Side-chain replacements in an antibody Fv against GroES

The target is the bacterial co-chaperonin GroES: MKFKPLADRILGKIEEQEQKTESGIIIPDTAKEKPQKAKVEAVGGDVEHVKVGDLVLFAKYSGTELKLNDQDYIILKEDDVLGIFE

The starting Fv, with heavy (H:) and light (L:) chains each numbered sequentially, is: VH: EVQLVQSGAEVKKPGESLKISCKGSGYSFTLYFIGWVRQMPGKGLEWMGIILPLKDESRYSPSFQGQVTISADKSITTAYLQWSSLKASDTAMYYCARGPSLLAQDAFGLWGQGTLVTVSS VL: DIVMTQTPLSSPVTLGQPASISCRSSQSLKGILYENALSWLQQRPGQPPRLLIYEASNRASGVPDRFSGSGAGTDFTLKISRVEAEDVGVYYCMQEYRLPLTFGGGTKVEIK

This is the structural model for those sequences.
Amino acid sequence: MKFKPLADRILGKIEEQEQKTESGIIIPDTAKEKPQKAKVEAVGGDVEHVKVGDLVLFAKYSGTELKLNDQDYIILKEDDVLGIFE
Amino acid sequence: EVQLVQSGAEVKKPGESLKISCKGSGYSFTLYFIGWVRQMPGKGLEWMGIILPLKDESRYSPSFQGQVTISADKSITTAYLQWSSLKASDTAMYYCARGPSLLAQDAFGLWGQGTLVTVSS
Amino acid sequence: DIVMTQTPLSSPVTLGQPASISCRSSQSLKGILYENALSWLQQRPGQPPRLLIYEASNRASGVPDRFSGSGAGTDFTLKISRVEAEDVGVYYCMQEYRLPLTFGGGTKVEIK
């Protein structure tokens, strides 16, 4: 089943937490590293800055969880994206 | 030395405005949610709302939406809870608490000492 | 809203004996990003709340090992293996899975 987000929405696939932080966004803190990341699989027509394939950071309580074909996704508005890992 | 320090107790009359504060020290203030919790005399805890200072974005419990304003000033690492017009039913203890961050899966593990607000004629 | 139901309302306990507190949520607290988003808080008389347990079973720093949490999904338990005088207070469960965050009604632990 293929999901197409509308408007400014982004379909992201949840990434595992062991991935290293790359250059781009630096979030210094003494706590355990467990940032919320998603790999963008689709974007709506009004999305201006995020592209399919991007790895994005979002805050807790953002977006809507979706299980599709037994895989875990999140639907975010572009404004919920804090940054893109490069 | 990681702490949340709240402003002192307030005695107010109905109809007056009030802004109470919660100053965070010893940590990266903008990266952590700050929540506000009400405890009416002899009652349990009620979540009022939450702010992420980095985004300056507040979200409220439905019971408190439109009743209070939650804000933050990043330059002095302080969160605020304010009323434009107090009611006697606002008499309660108010706590701030630091919640999860962008980097960590912390719970609400750091609590302020509380601010007692008394509203009576 | 996720309703948190806590029992008992009051738990008088003989000093040195165990206490057990139950918390049930109206929805599963397991999410995609976090498992069992449930915390246990202690509020001693006249004091602010203190975190005891997070993510259902992890003890917060500085919390004695006589406190333990268990459970998953919708059913959670806080146990105190041997109640001491300083354990008197009210205990709350709190779900952190979805906004609005919600608390259980509280359980008063007291020495009889």

Every structure and every effect on binding here is a computed best guess, and none has been measured.

Is the interaction with the target likely to be reinforced by L:Y97→L, in CDR-L3?

Prediction: No, it is likely left as is. The tyrosine hydrogen-bonds to target E65, whereas leucine has no hydroxyl and only grazes target Y61. That bond appears to be dispensable here. The starting sequence remains the working design.

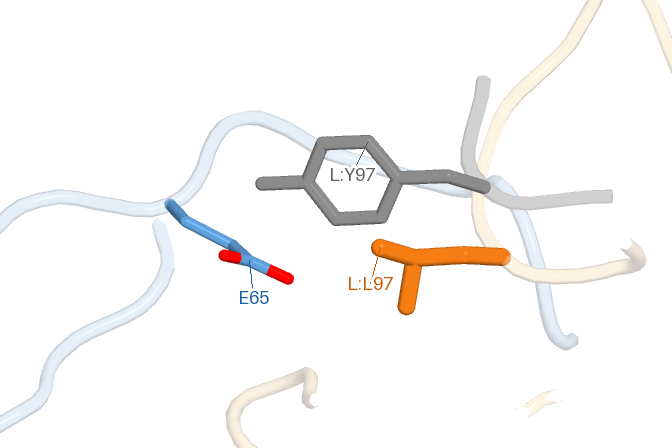
L:Y97→L beside target E65, with the old side chain in gray, the new one in orange and the target in blue. Here and below, any dashes link polar atoms that lie close in one sampled model; the discussion ignores those that don't recur across predictions.

Claim: the H:L102→V variant, altered in CDR-H3, and the working design bind the target about equally. True or false?

Prediction: False; the variant binds better. Leucine rests against target A59 and L82, while valine keeps only L82. The contacts alone do not explain the gain, though a shorter, beta-branched side chain may settle the loop more comfortably. H:V102 is carried forward.

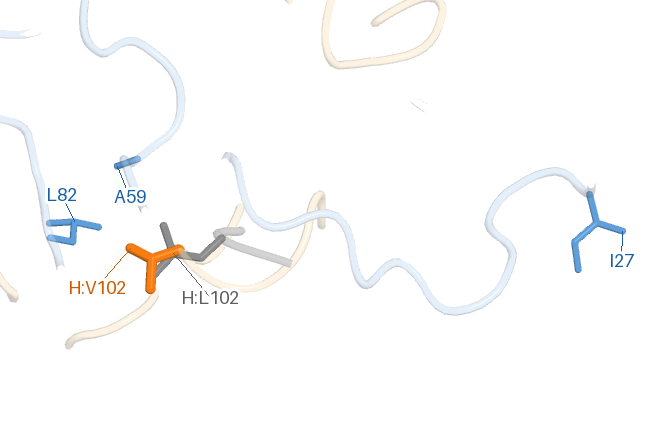
H:L102→V with target I27, A59 and L82.

Should L:E96→G, in CDR-L3, be avoided?

Prediction: Yes, binding drops. The glutamate uses its backbone to hydrogen-bond to target K60 and Y61, and glycine hardly meets either. Since glycine has the same backbone groups, its extra flexibility probably lets them slip out of position. L:E96 stays.

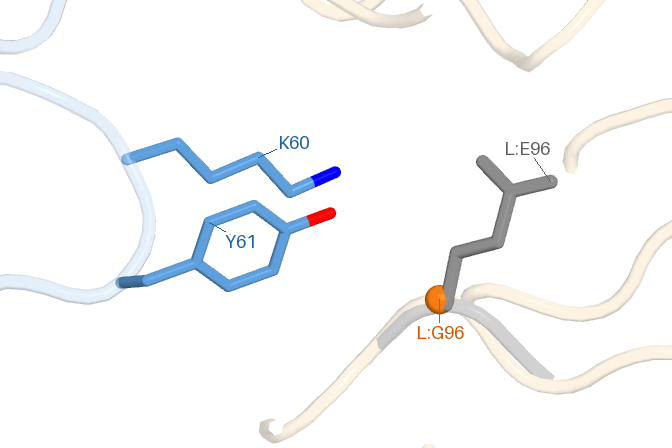
L:E96→G with target K60 and Y61.

Does L:A37→D, in CDR-L1, reduce the binder's affinity for the target?

Prediction: No, it raises it. Alanine has no lasting contact with the target, but aspartate forms a salt bridge with target K60. Giving this lysine an oppositely charged partner seems to outweigh the accompanying loss of packing between L:L33 and target Q36. L:D37 joins the working design.

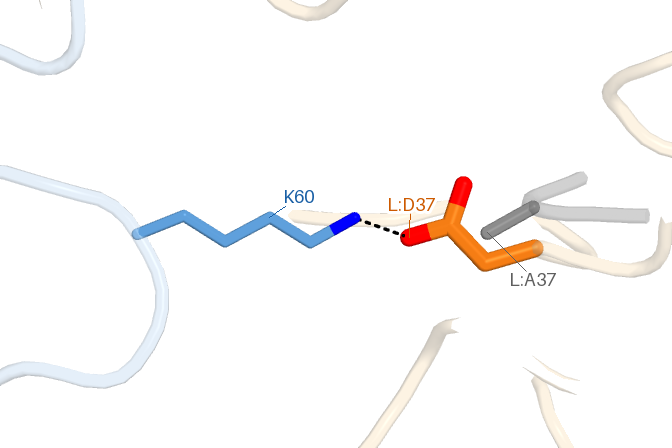
L:A37→D beside target K60.

May I ask whether H:I50→N, in CDR-H2, is bad news for binding?

Prediction: Yes, it is bad news. Both residues only brush target Y61, but with asparagine the backbone hydrogen bond from L:E96 to that tyrosine disappears. Isoleucine may help provide nonpolar surroundings that hold the ring in place, a job that suits an amide poorly. H:I50 is kept.

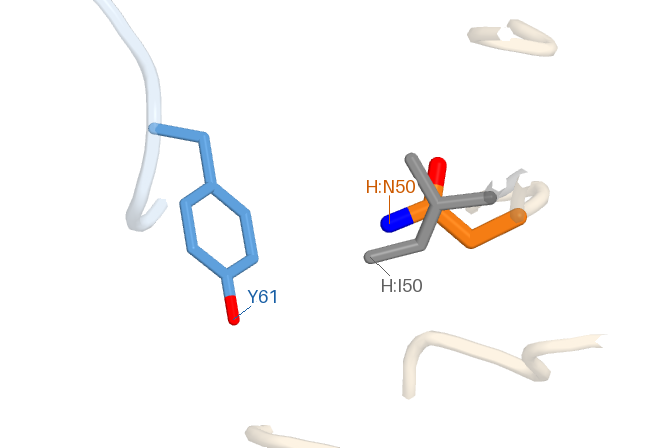
H:I50→N beside target Y61.

Would ordering H:F33→Y, in CDR-H1, give us a better binder than we have now?

Prediction: No, an equivalent binder. Phenylalanine lies against target A59, K60 and Y61. Tyrosine keeps the Y61 contact and exchanges the rest for a hydrogen bond to the backbone of K60, apparently an even trade. The working design retains H:F33.

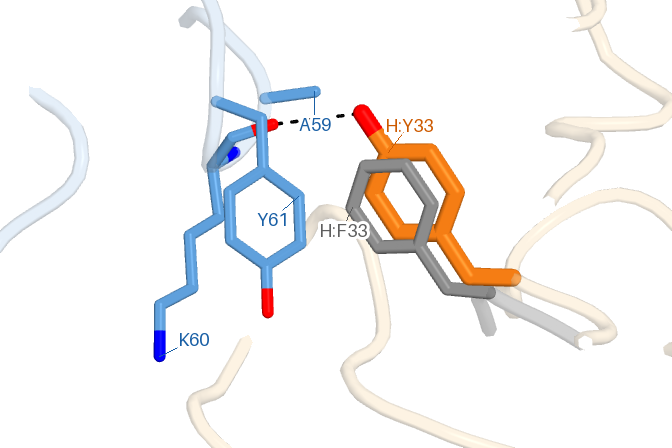
H:F33→Y with target A59, K60 and Y61.

Is H:D106→E, in CDR-H3, likely to strengthen the interaction?

Prediction: No, it is likely unchanged. Aspartate just skims target A31, and the longer glutamate finds no stable partner. With the charge preserved at such a peripheral position, there seems little to gain or lose. The replacement is set aside.

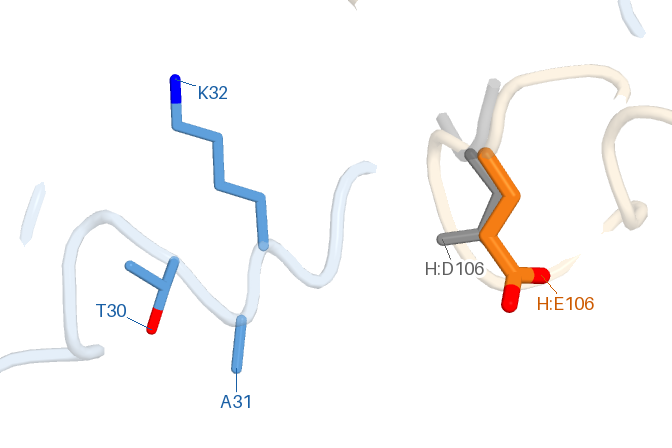
H:D106→E with target T30, A31 and K32.

Claim: with L:I32→Y, in CDR-L1, the Fv binds about as well as the working design does. True or false?

Prediction: True, about as well. Isoleucine sits against target I14, E65 and D72, and its backbone hydrogen-bonds to E65. Tyrosine retains only D72, and neighbouring L:L33 comes away from target F58. Why these losses cost so little is not evident from the contacts. L:I32 remains.

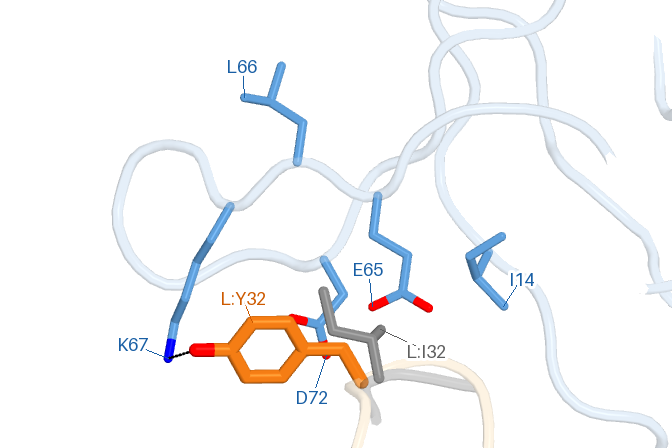
L:I32→Y with target I14, E65, L66, K67 and D72.

Should we steer clear of H:F33→V, in CDR-H1?

Prediction: Yes, binding drops sharply. Valine maintains none of the ring's contacts with target A59, K60 and Y61. Elsewhere, H:E57 comes near the similarly charged target D80, and L:L33 regains target Q36. As tyrosine is tolerated here, the position probably needs the reach and broad face of an aromatic ring. H:F33 stays.

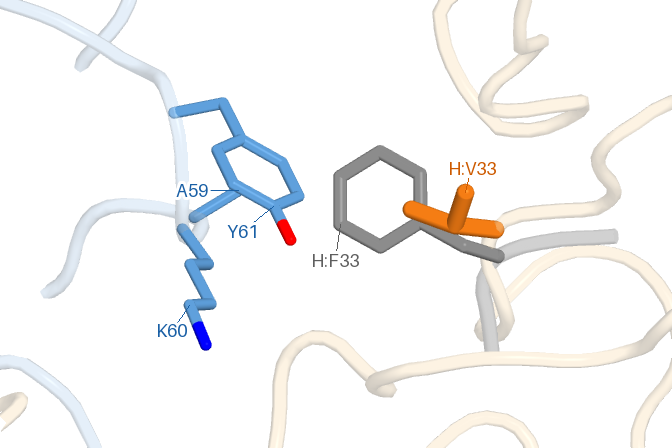
H:F33→V with target A59, K60 and Y61.

Does L:E55→Y, in CDR-L2, lower the affinity for the target?

Prediction: No, it leaves it as is. Glutamate has no settled partner in the working design, while tyrosine leans on target K32. H:R59 gains packing against target Y61 and H:Q105 against target Q36, but L:Y34 loses its hydrogen bond to Q36. These shifts may simply cancel, and L:E55 is retained.

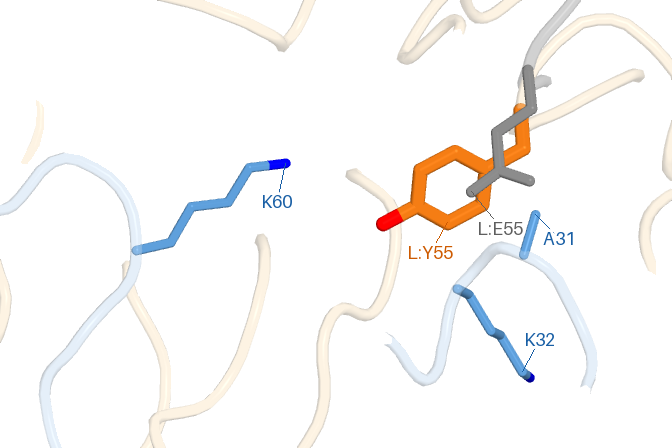
L:E55→Y with target A31, K32 and K60.

If you don't mind my asking, is L:Y97→L bad news for binding now that H:V102 and L:D37 are in place?

Prediction: No, it is neither good nor bad. In this setting the CDR-L3 tyrosine has only glancing contact with target Y61 and E65, and leucine is just as loosely engaged with target K60 and Y61. As in the first step, the phenol ring seems to add little over leucine. The working design is unchanged.

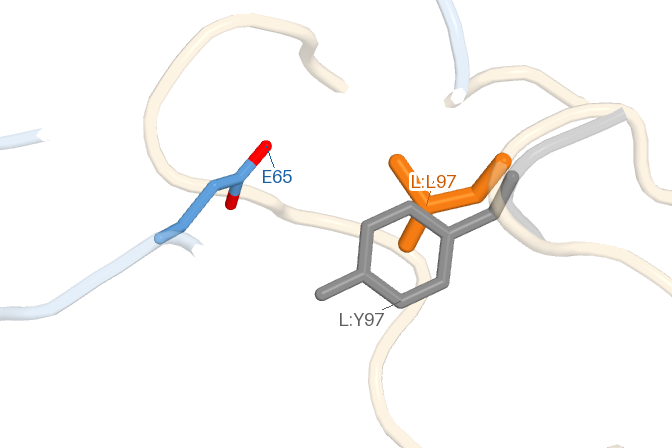
L:Y97→L beside target E65.

Would ordering L:Y34→K, in CDR-L1, get us a better binder than the working design?

Prediction: Yes, a better binder. Tyrosine hydrogen-bonds to target Q36 and presses against both Q36 and K60. Lysine instead forms a salt bridge with target D72, and the surrounding contacts rearrange. L:E55 gains a salt bridge with target K34, L:L33 moves from target I14 to target K34 and Q36, and L:I32 gives up its backbone bond to target E65 and its packing against D72. The new charge pairs plausibly more than repay the losses. L:K34 is carried forward.

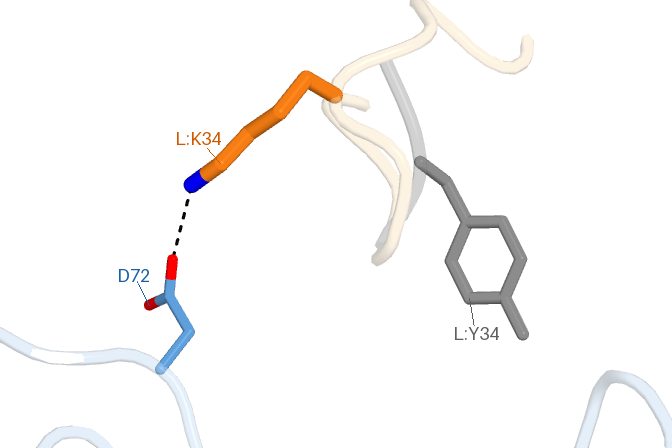
L:Y34→K beside target D72, with the old binder superimposed on the new pose.

Is the hold on the target likely to be reinforced by H:L103→N, in CDR-H3?

Prediction: No, it likely stays the same. Leucine and asparagine make the same backbone-to-backbone hydrogen bond with target K34. The side chain takes no part in that bond, which is presumably why a nonpolar and a polar residue serve alike. H:L103 is kept.

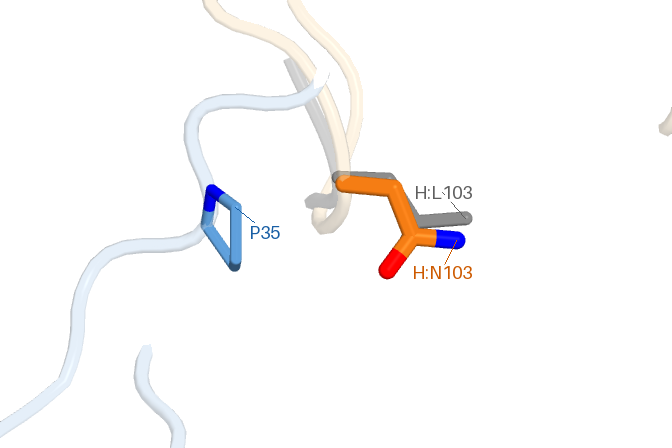
H:L103→N beside target P35.

Claim: L:E35→P, in CDR-L1, leaves binding about equal to that of the working design. True or false?

Prediction: False; the variant binds worse. Glutamate makes only faint contact with target K60, and proline has no consistent contact at all. Nearby, L:L33 loses target K34 while L:I32 returns to target D72. Proline restricts the backbone and lacks an amide hydrogen, so it may distort the loop that presents L:K34 and L:D37. L:E35 stays.

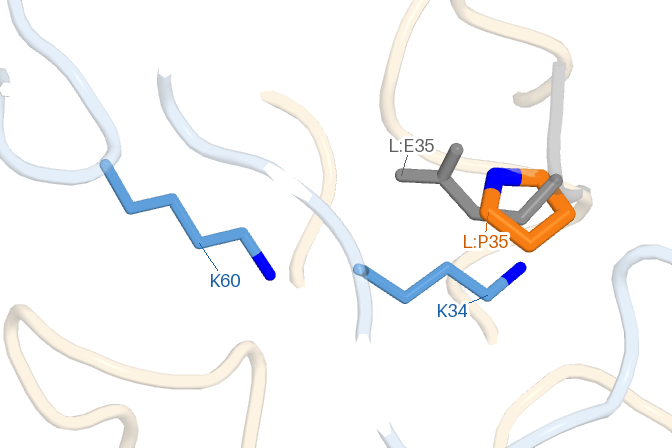
L:E35→P with target K34 and K60.

Is L:L33→I, in CDR-L1, a replacement to avoid?

Prediction: Yes, binding falls. Leucine nestles against target Q17, K34 and Q36, whereas isoleucine meets target I14, Q36 and F58. A salt bridge appears between L:R98 and target E65, but the one between H:K55 and target D80 is lost. The two side chains are equal in size, so branching nearer the backbone may be what shifts the fit. L:L33 remains.

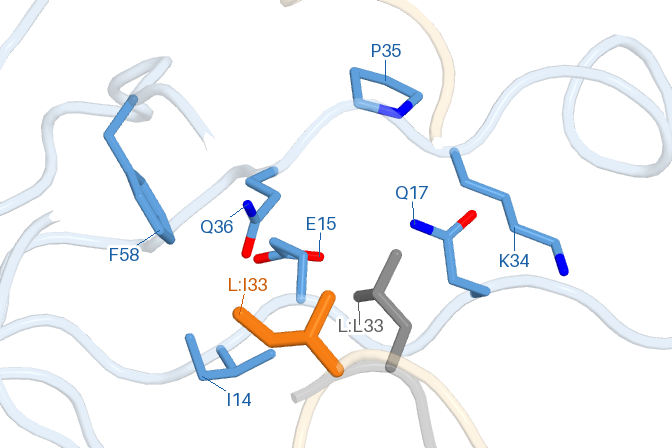
L:L33→I among target residues including I14, Q17, K34, Q36 and F58.

Does L:Y54→L, in the framework, reduce the binder's affinity?

Prediction: No, it leaves it about where it is. Tyrosine has no persistent contact with the target, and leucine scarcely reaches target T30. The position seems too marginal for this exchange to matter, and the replacement is not adopted.

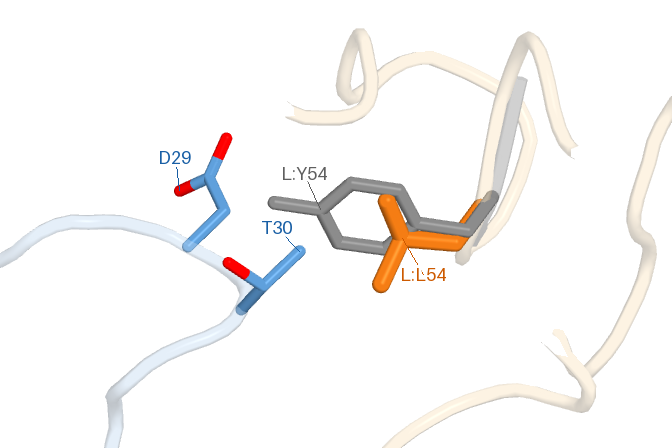
L:Y54→L with target D29 and T30.

The best design of the series carries H:L102→V, L:A37→D and L:Y34→K. It is predicted to bind far better than the start, with moderate confidence in its modelled interface.

Its sequence is: VH: EVQLVQSGAEVKKPGESLKISCKGSGYSFTLYFIGWVRQMPGKGLEWMGIILPLKDESRYSPSFQGQVTISADKSITTAYLQWSSLKASDTAMYYCARGPSVLAQDAFGLWGQGTLVTVSS VL: DIVMTQTPLSSPVTLGQPASISCRSSQSLKGILKENDLSWLQQRPGQPPRLLIYEASNRASGVPDRFSGSGAGTDFTLKISRVEAEDVGVYYCMQEYRLPLTFGGGTKVEIK

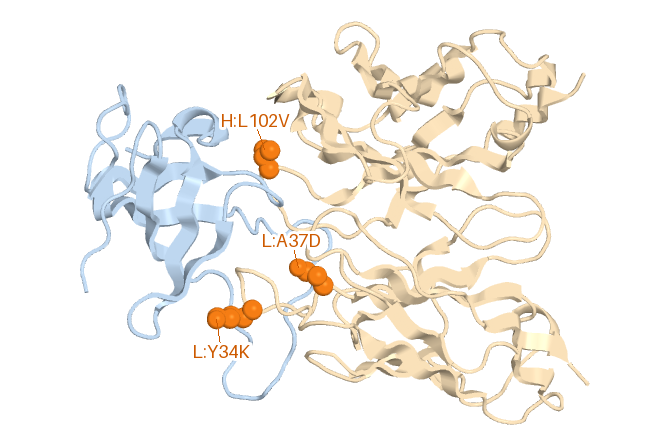
The whole final complex, with the target in pale blue, the binder in pale orange and the side chains that differ from the start as orange spheres.

What, then, does this target want from a binder? The predictions favor complementary charges: an acid at L:37 for target K60 and a base at L:34 for target D72. In the final model, L:E55 also pairs with target K34, and H:K55 with target D80. They favor an aromatic ring at H:33, either phenylalanine or tyrosine, against target K60 and Y61, with nonpolar H:I50, L:L99 and L:L101 gathered around Y61. Shape counts too, with valine preferred to leucine at H:102 beside target L82, and leucine to isoleucine at L:33 beside target Q17, K34 and Q36.

The predictions argue against a small side chain at H:33, a polar one at H:50, glycine at L:96, whose backbone bonds to the target, and proline at L:35. By contrast, L:32, L:54, L:97, H:103 and H:106 accept the replacements tried with little change in expected binding.